# Shaping a nanobody against a Streptomyces DinB superfamily protein

This site on a DinB superfamily protein from Streptomyces asks a binder to handle greasy and charged surfaces side by side. Its strands expose leucine, valine and phenylalanine along with backbone groups that can form hydrogen bonds, while the neighboring helices and loop carry acids, arginines and histidines.

Target sequence: MDTTTLALAYEKLLAAAESVTDDSPLPDADRAQVDWVLAHVALSDRALAGAARQVLAGEPARIDNAPAMSKTAIASLLASTTHEERTEMVRRNAMELLGLLERTPDAGVGAAVQARLVDRGGNEVFDDVLMWGDVIRMRAEEHIPGHAANLASRVRNTGRT

Starting nanobody (VHH) sequence: QVQLVESGGGVVQPGRSLRLSCAASGFTVGSYVMGWYRQAPGKQRELVAYISASRGTPRYADSVKGRFTISRDNSKNTMYLQMNSLKPEDTAVYYCARLSMYGDSGIYWGQGTQVTVSS

This is the structural model for those sequences.
Amino acid sequence: MDTTTLALAYEKLLAAAESVTDDSPLPDADRAQVDWVLAHVALSDRALAGAARQVLAGEPARIDNAPAMSKTAIASLLASTTHEERTEMVRRNAMELLGLLERTPDAGVGAAVQARLVDRGGNEVFDDVLMWGDVIRMRAEEHIPGHAANLASRVRNTGRT
Amino acid sequence: QVQLVESGGGVVQPGRSLRLSCAASGFTVGSYVMGWYRQAPGKQRELVAYISASRGTPRYADSVKGRFTISRDNSKNTMYLQMNSLKPEDTAVYYCARLSMYGDSGIYWGQGTQVTVSS
């Protein structure tokens, strides 16, 4: 499957993340959002890589975003990692996903995926079948670019409240 | 600036029909997974029907299969819900929705339109 758009989206997200460190003077609200975004993306890429392996193997594929939206899972990740470690997790997990997608035949776009989606409050908003190509296109064109733009805007305001 | 504006709700008798419309702006309806949700008094919002992006494949909740039809008209950038054989249990606020993998909810919501089915 073509990964050009998704790879460029991750490059922008990682560039924004790498422009700051744990020592950068960010307002508390901006720091919290930067931390949440990196933890959320690292966890959601792990889930998508699992589904990508299933699609590549011709097996029933499933995604569930609840672990990546879980307050407990995100808090645990933040407590055990630094900003740099989270940024590297995002890079590594994105590279694994991209590699799996590149190995997937173009016919894999039509693969059915059982998808469970929750919001930040933990409320289920979708639980049904999606096409794999729709999942990847939404990630490449909207999800990762949205997080990249959010991070970029917050790190540009370094040193002010 | 994604906007979803529902219309076509109202009060009808059991067994009658309504057609809901969702006018979209800020995106092309054929490019996204879109759906209809409803929320009855005292209940959680539930998925009624959705339509896949490029192929436009519809899917339905069991409670509405055979009675409701989701469709889209890409030339008008509009999604529809044809609701036939309406029952009192179909009474709810109906929301147009577009799946999104960005933001707090993962979905863009319309404001909702009331459908009331009563004698």
């Amino acid at each position: 499957m073509d990964t050009t758009t998704l790879a460029l989206a991750y490059e922008k997200l990682l560039a924004a993340a790498e422009s700051v460190t744990d020592d950068s003077p960010l307002p508390d609200a901006d720091r919290a959002q930067v931390d949440w975004v990196l933890a959320h993306v690292a966890l959601s890429d792990r889930a998508l890589a699992g589904a990508a392996r299933q699609v590549l193997a011709g097996e029933p594929a499933r995604i569930d975003n609840a672990p990546a939206m879980s307050k407990t899972a995100i808090a645990s990740l933040l407590a055990s990692t630094t900003h740099e470690e989270r940024t590297e997790m995002v890079r590594r997990n994105a590279m694994e996903l991209l590699g799996l997608l590149e190995r997937t035949p173009d016919a894999g776009v039509g693969a059915a995926v059982q998808a469970r989606l929750v919001d930040r409050g933990g409320n289920e908003v979708f639980d049904d079948v999606l096409m794999w190509g729709d999942v990847i296109r939404m990630r490449a064109e909207e999800h990762i670019p949205g997080h990249a733009a959010n991070l970029a805007s917050r790190v540009r305001n370094t040193g002010r409240t | 600036q994604v906007q979803l504006v529902e219309s076509g709700g109202g009060v009808v008798q059991p067994g009658r029909s309504l057609r809901l419309s969702c006018a979209a702006s800020g995106f092309t309806v054929g490019s996204y997974v879109m759906g209809w949700y409803r929320q009855a008094p005292g209940k959680q919002r539930e998925l009624v029907a959705y339509i896949s992006a490029s192929r436009g494949t519809p899917r339905y909740a069991d409670s509405v299969k055979g009675r409701f039809t989701i469709s889209r008209d890409n030339s008008k950038n509009t999604m529809y819900l044809q609701m036939n054989s309406l029952k009192p249990e179909d009474t709810a606020v109906y929301y147009c929705a577009r799946l999104s993998m960005y933001g707090d909810s993962g979905i863009y919501w319309g404001q909702g339109t009331q459908v009331t089915v009563s004698s």

Numbering is sequential along each chain and follows no antibody scheme. However plausible they look, all structures and binding effects here are computed, not measured.

Each candidate is made by mutating the current lead, the best binder so far, and is compared with it. The starting nanobody is the first lead.

## I to E at position 107

Binder I107, in CDR3, rests against target V125. Modeling suggests that with glutamate here the binder loses much of its affinity, so the lead stays.

The candidate has no reliable bound structure. The likely trouble is a charge placed against a nonpolar side chain.

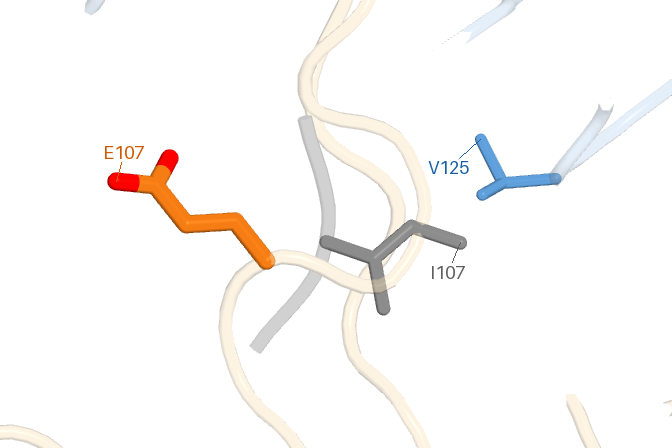
I to E at position 107 near target V125, overlaid on the lead's pose, with the old side chain gray, the new one orange and the target residue blue. Dashes in these pictures mark polar contacts in a single prediction; the discussion ignores those that don't recur across predictions.

## L to E at position 99 and D to G at position 104

In CDR3, L99 sits against target L117, F126 and L130, while D104 holds target R120 through packing, a salt bridge and a backbone hydrogen bond. Versus the current lead, this candidate is predicted to be much the weaker binder, and it is dropped.

Its placement is uncertain. Burying a charge and removing a salt bridge could both hurt, but their effects cannot be separated.

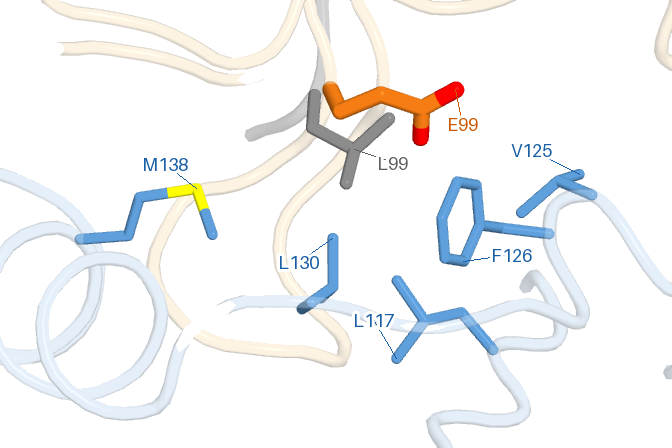
L to E at position 99, overlaid on the lead's pose, near target L117, F126 and L130.

## Y to H at position 108

Y108 of CDR3 only grazes target E142. The prediction for this mutation is weakened binding, so tyrosine stays.

Histidine gains a hydrogen bond to target E142, so the contacts do not explain the loss.

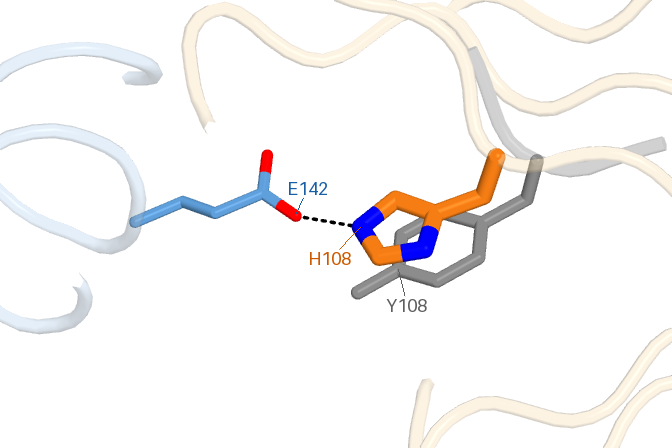
Y to H at position 108 beside target E142.

## M to Q at position 101

Consider M101 of CDR3, which nestles against target L117, M138 and H143 and hydrogen-bonds to that histidine through its backbone. Glutamine is predicted to hurt binding badly and is not kept.

No dependable pose emerges. Glutamine is about as long as methionine, which suggests that its polar amide is what suits this largely greasy spot poorly.

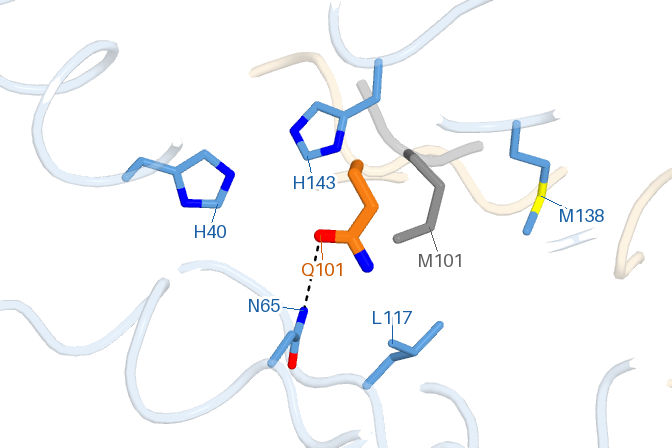
M to Q at position 101 among target L117, M138 and H143.

## Y to N at position 102

Y102 of CDR3 lies along target E142, G146 and H147, with a hydrogen bond to the G146 backbone. The asparagine candidate shows far poorer predicted binding and is set aside.

It cannot be placed with confidence. Asparagine is probably too short to cover this helical surface as the ring does.

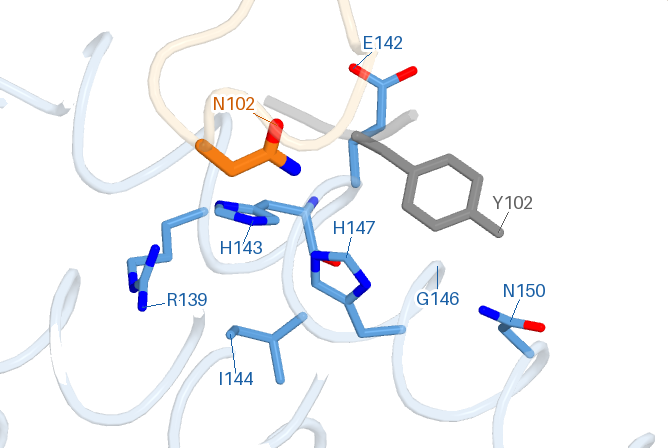
Y to N at position 102, overlaid on the lead's pose, near target E142, G146 and H147.

## G to S at position 30 and S to N at position 105

G30 of CDR1 has no consistent target contact, and S105 of CDR3 brushes target D119 and V125. Grafting both mutations onto the current lead loosens its modeled grip, so neither is kept.

Binder S30 finds no steady partner, and N105 only skims target D119. Elsewhere, binder V33 leaves target L130, and binder Y50 loses its hydrogen bond to target D128. Either mutation might alter a loop's shape and shift the binder.

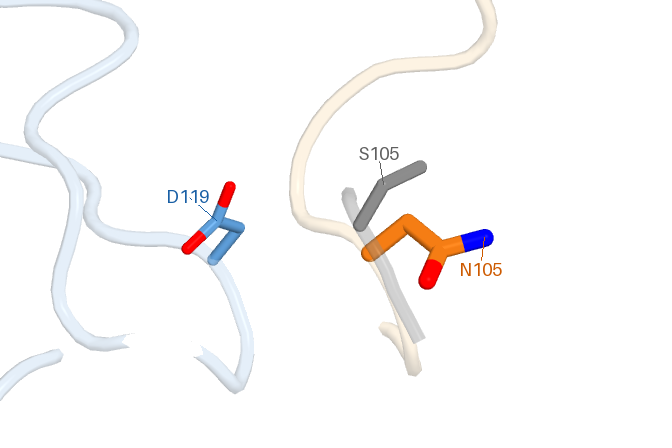
S to N at position 105 beside target D119.

## S to T at position 105

Here binder S105, with its light touch on target D119 and V125, changes alone. Modeling suggests a large loss of affinity, and serine stays.

Threonine makes no stable target contact. The same binder V33 and Y50 interactions disappear, as does the packing of framework L47 against target F126. Since both replacements at 105 come with distant losses, the small serine may support a loop shape that seats the whole binder.

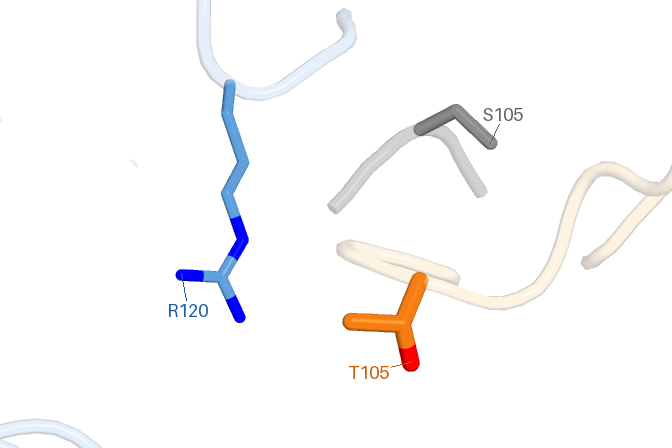
S to T at position 105 near target R120, with the lead overlaid on the candidate's pose.

## R to N at position 98

R98 of CDR3 forms a salt bridge with target E142. Versus the current lead, the asparagine candidate is expected to bind far more weakly, and it is dropped.

No trustworthy pose is available. A short, neutral side chain cannot replace the charge pairing, which probably anchors CDR3 to the helix.

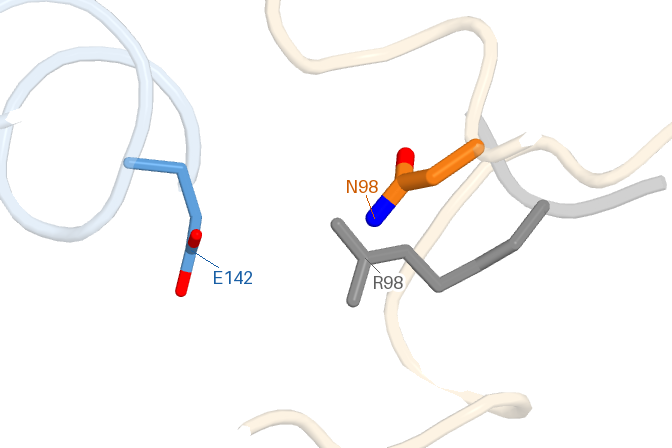
R to N at position 98 beside target E142.

## D to Y at position 104

Binder D104 engages target R120 through both its charged side chain and its backbone. The computed verdict on tyrosine is weaker binding, so aspartate stays.

The ring makes only glancing contact with target Q33, R120 and H143, and binder L99 comes away from target L117. Extra bulk apparently cannot make up for the lost salt bridge and backbone hydrogen bond.

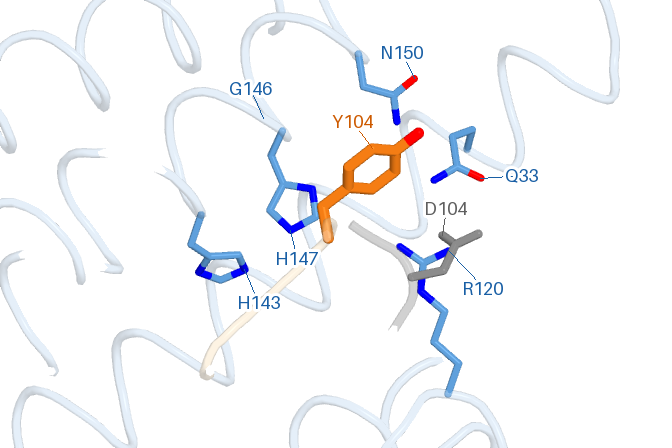
D to Y at position 104 near target Q33, R120 and H143, with the lead overlaid on the candidate's pose.

## S to D at position 52 and G to I at position 106

Take S52 of CDR2, which just reaches target D134, and G106 of CDR3, which has no regular partner. Together the mutations are predicted to help binding, and this candidate becomes the current lead.

Binder I106 settles against target L117 and V125. Binder D52 meets target M131 but sits near the like charge of target D134, and binder R59 loses its salt bridge to target D128. The added nonpolar packing plausibly outweighs these costs, though neither mutation is tested alone.

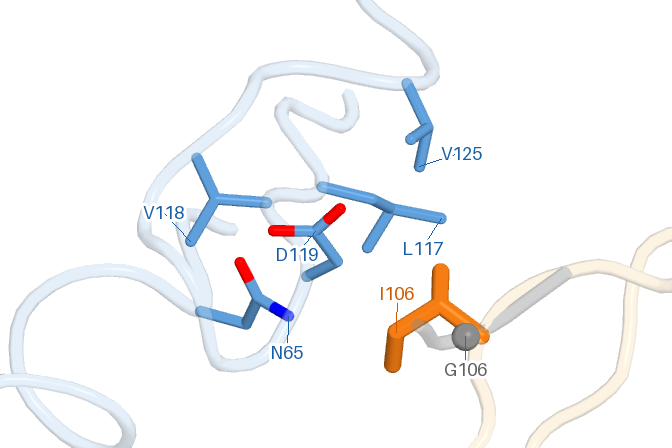
G to I at position 106 among target L117, V118 and V125.

## L to V at position 99

Binder L99 still spans target L117, F126 and L130. The valine candidate shows poorer modeled binding and is not kept.

Valine retains only target F126. It is nonpolar like leucine but seems too short to fill the space.

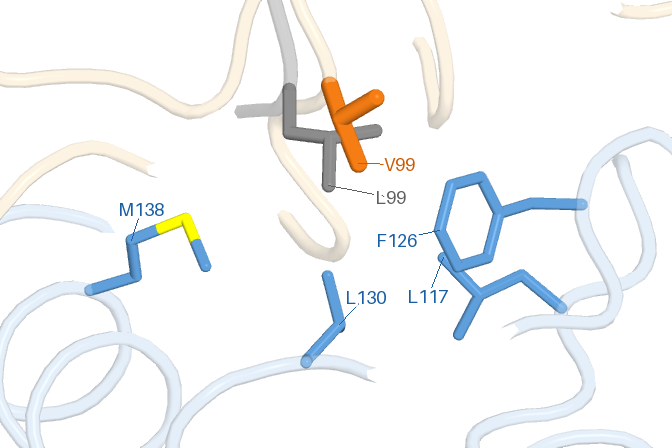
L to V at position 99 facing target L117, F126, L130 and M138.

## L to F at position 99

The same leucine, against target L117, F126 and L130, now becomes aromatic. Grafting phenylalanine onto the current lead improves its predicted grip, making this the new lead.

The ring presses against target L117 and F126, and binder D104 makes a backbone hydrogen bond to target R120 that the preceding lead lacks. Taken with valine and the glutamate double mutant, this suggests a preference for a large hydrophobic side chain.

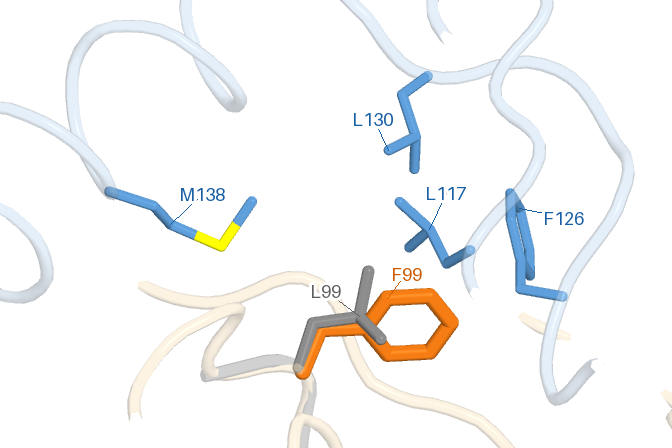
L to F at position 99 facing target L117, F126, L130 and M138.

## S to D at position 31

S31 of CDR1 hydrogen-bonds through its backbone to target R137. Modeling suggests that with aspartate the binder retains about the same affinity, and the lead is unchanged.

The backbone bond persists and no salt bridge appears, which may be why the swap matters little.

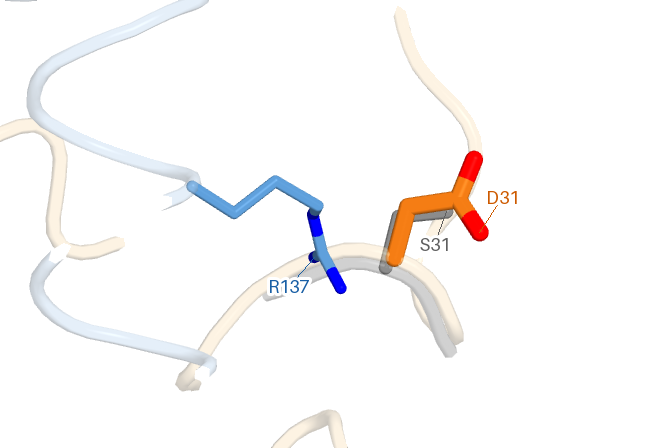
S to D at position 31 beside target R137.

## Y to V at position 50 and I to Y at position 106

Y50 of CDR2 lies against target F126 and D128, hydrogen-bonding to D128 and the V129 backbone. In the current lead, binder I106 contacts target L117, V118, D119 and V125. Versus that lead, this candidate is predicted to be the weaker binder, and it is dropped.

Binder V50 merely grazes target F126. Binder Y106 turns to target N65, M69 and H143 and hydrogen-bonds to target H40, while binder R59 regains its salt bridge with target D128. These gains apparently fail to repay the lost strand contacts, but either mutation could be responsible.

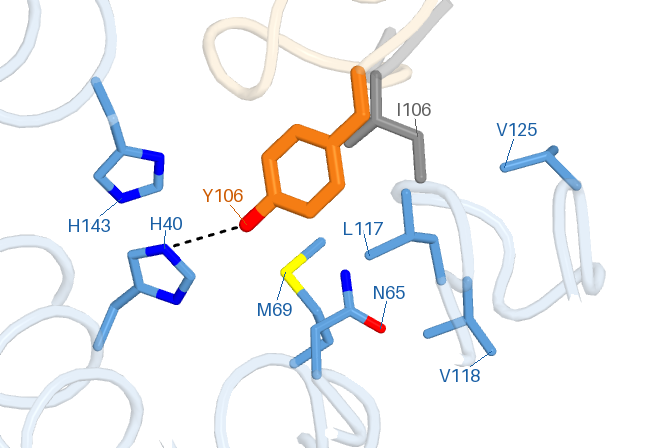
I to Y at position 106 among target H40, N65, M69, L117, V125 and H143.

## R to M at position 55

R55 of CDR2 has only faint contact with target G110. The predicted result is essentially unchanged binding, so arginine stays.

Methionine lightly touches target M131, and binder D104 loses its backbone bond to target R120. Position 55 looks peripheral with either residue.

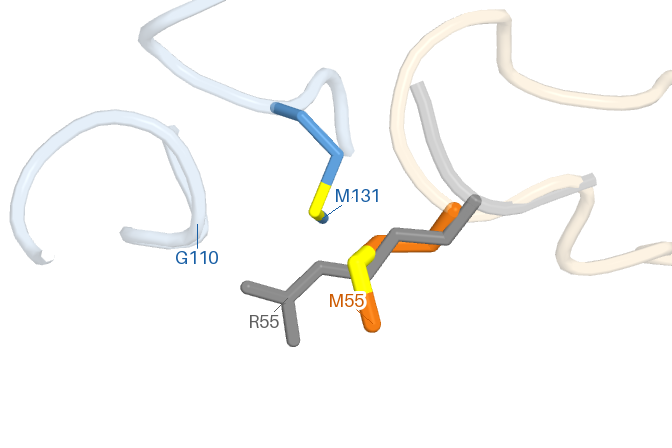
R to M at position 55 near target G110 and M131.

## Y to R at position 32

Consider Y32 of CDR1, which skims target R137 and E142. Arginine is predicted to help binding, and the mutation is carried forward.

Binder R32 forms salt bridges with target E141 and E142 and leans on target M138. Binder S100 and Y102 gain packing against target E142. Pairing with the acids probably outweighs both the nearby positive charge of target R137 and the loss of its hydrogen bond to the binder's S31 backbone.

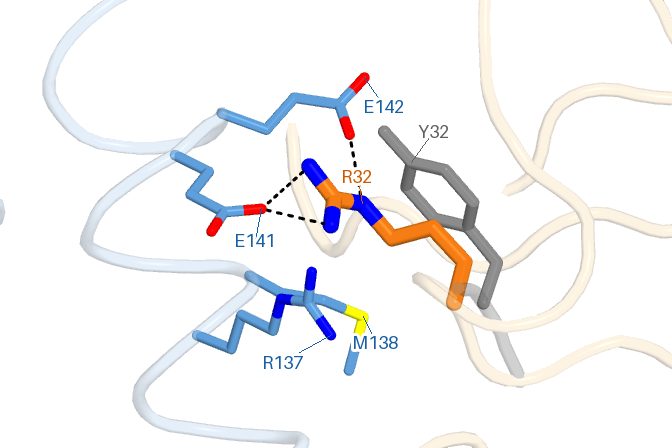
Y to R at position 32 among target R137, M138, E141 and E142.

## The final design and what the target wants

The best design overall carries Y to R at position 32, S to D at position 52, L to F at position 99 and G to I at position 106. It is predicted to bind far better than the starting nanobody, with a confidently modeled interface.

Final sequence: QVQLVESGGGVVQPGRSLRLSCAASGFTVGSRVMGWYRQAPGKQRELVAYIDASRGTPRYADSVKGRFTISRDNSKNTMYLQMNSLKPEDTAVYYCARFSMYGDSIIYWGQGTQVTVSS

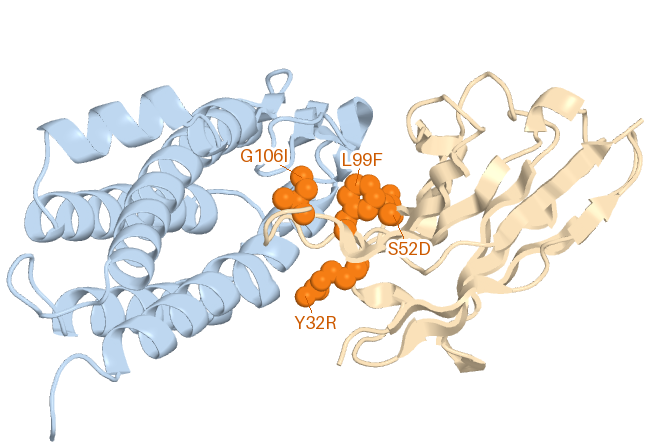
The whole final complex, with the target pale blue, the binder pale orange and the side chains that differ from the start as orange spheres.

The predictions favor nonpolar CDR3 side chains over target L117, V125, F126 and M138: phenylalanine at binder position 99, methionine at 101 and isoleucine at 107. Isoleucine at 106, aspartate at 52 and tyrosine at 50 belong to the favored design too, though their evidence comes from paired mutations.

Around that core, the models favor complementary charges, with binder R32 and R98 facing the target's helical glutamates and binder D104 facing target R120. They also favor keeping binder Y102 against the helical surface.

The changes to avoid, on these predictions, are polar or charged groups in the greasy core, shorter side chains at 99 and 102, and removal of the charges at 98 and 104. Light contact does not guarantee freedom to mutate: binder position 55 tolerates the replacement tried, but S105 and Y108 are better left as they are.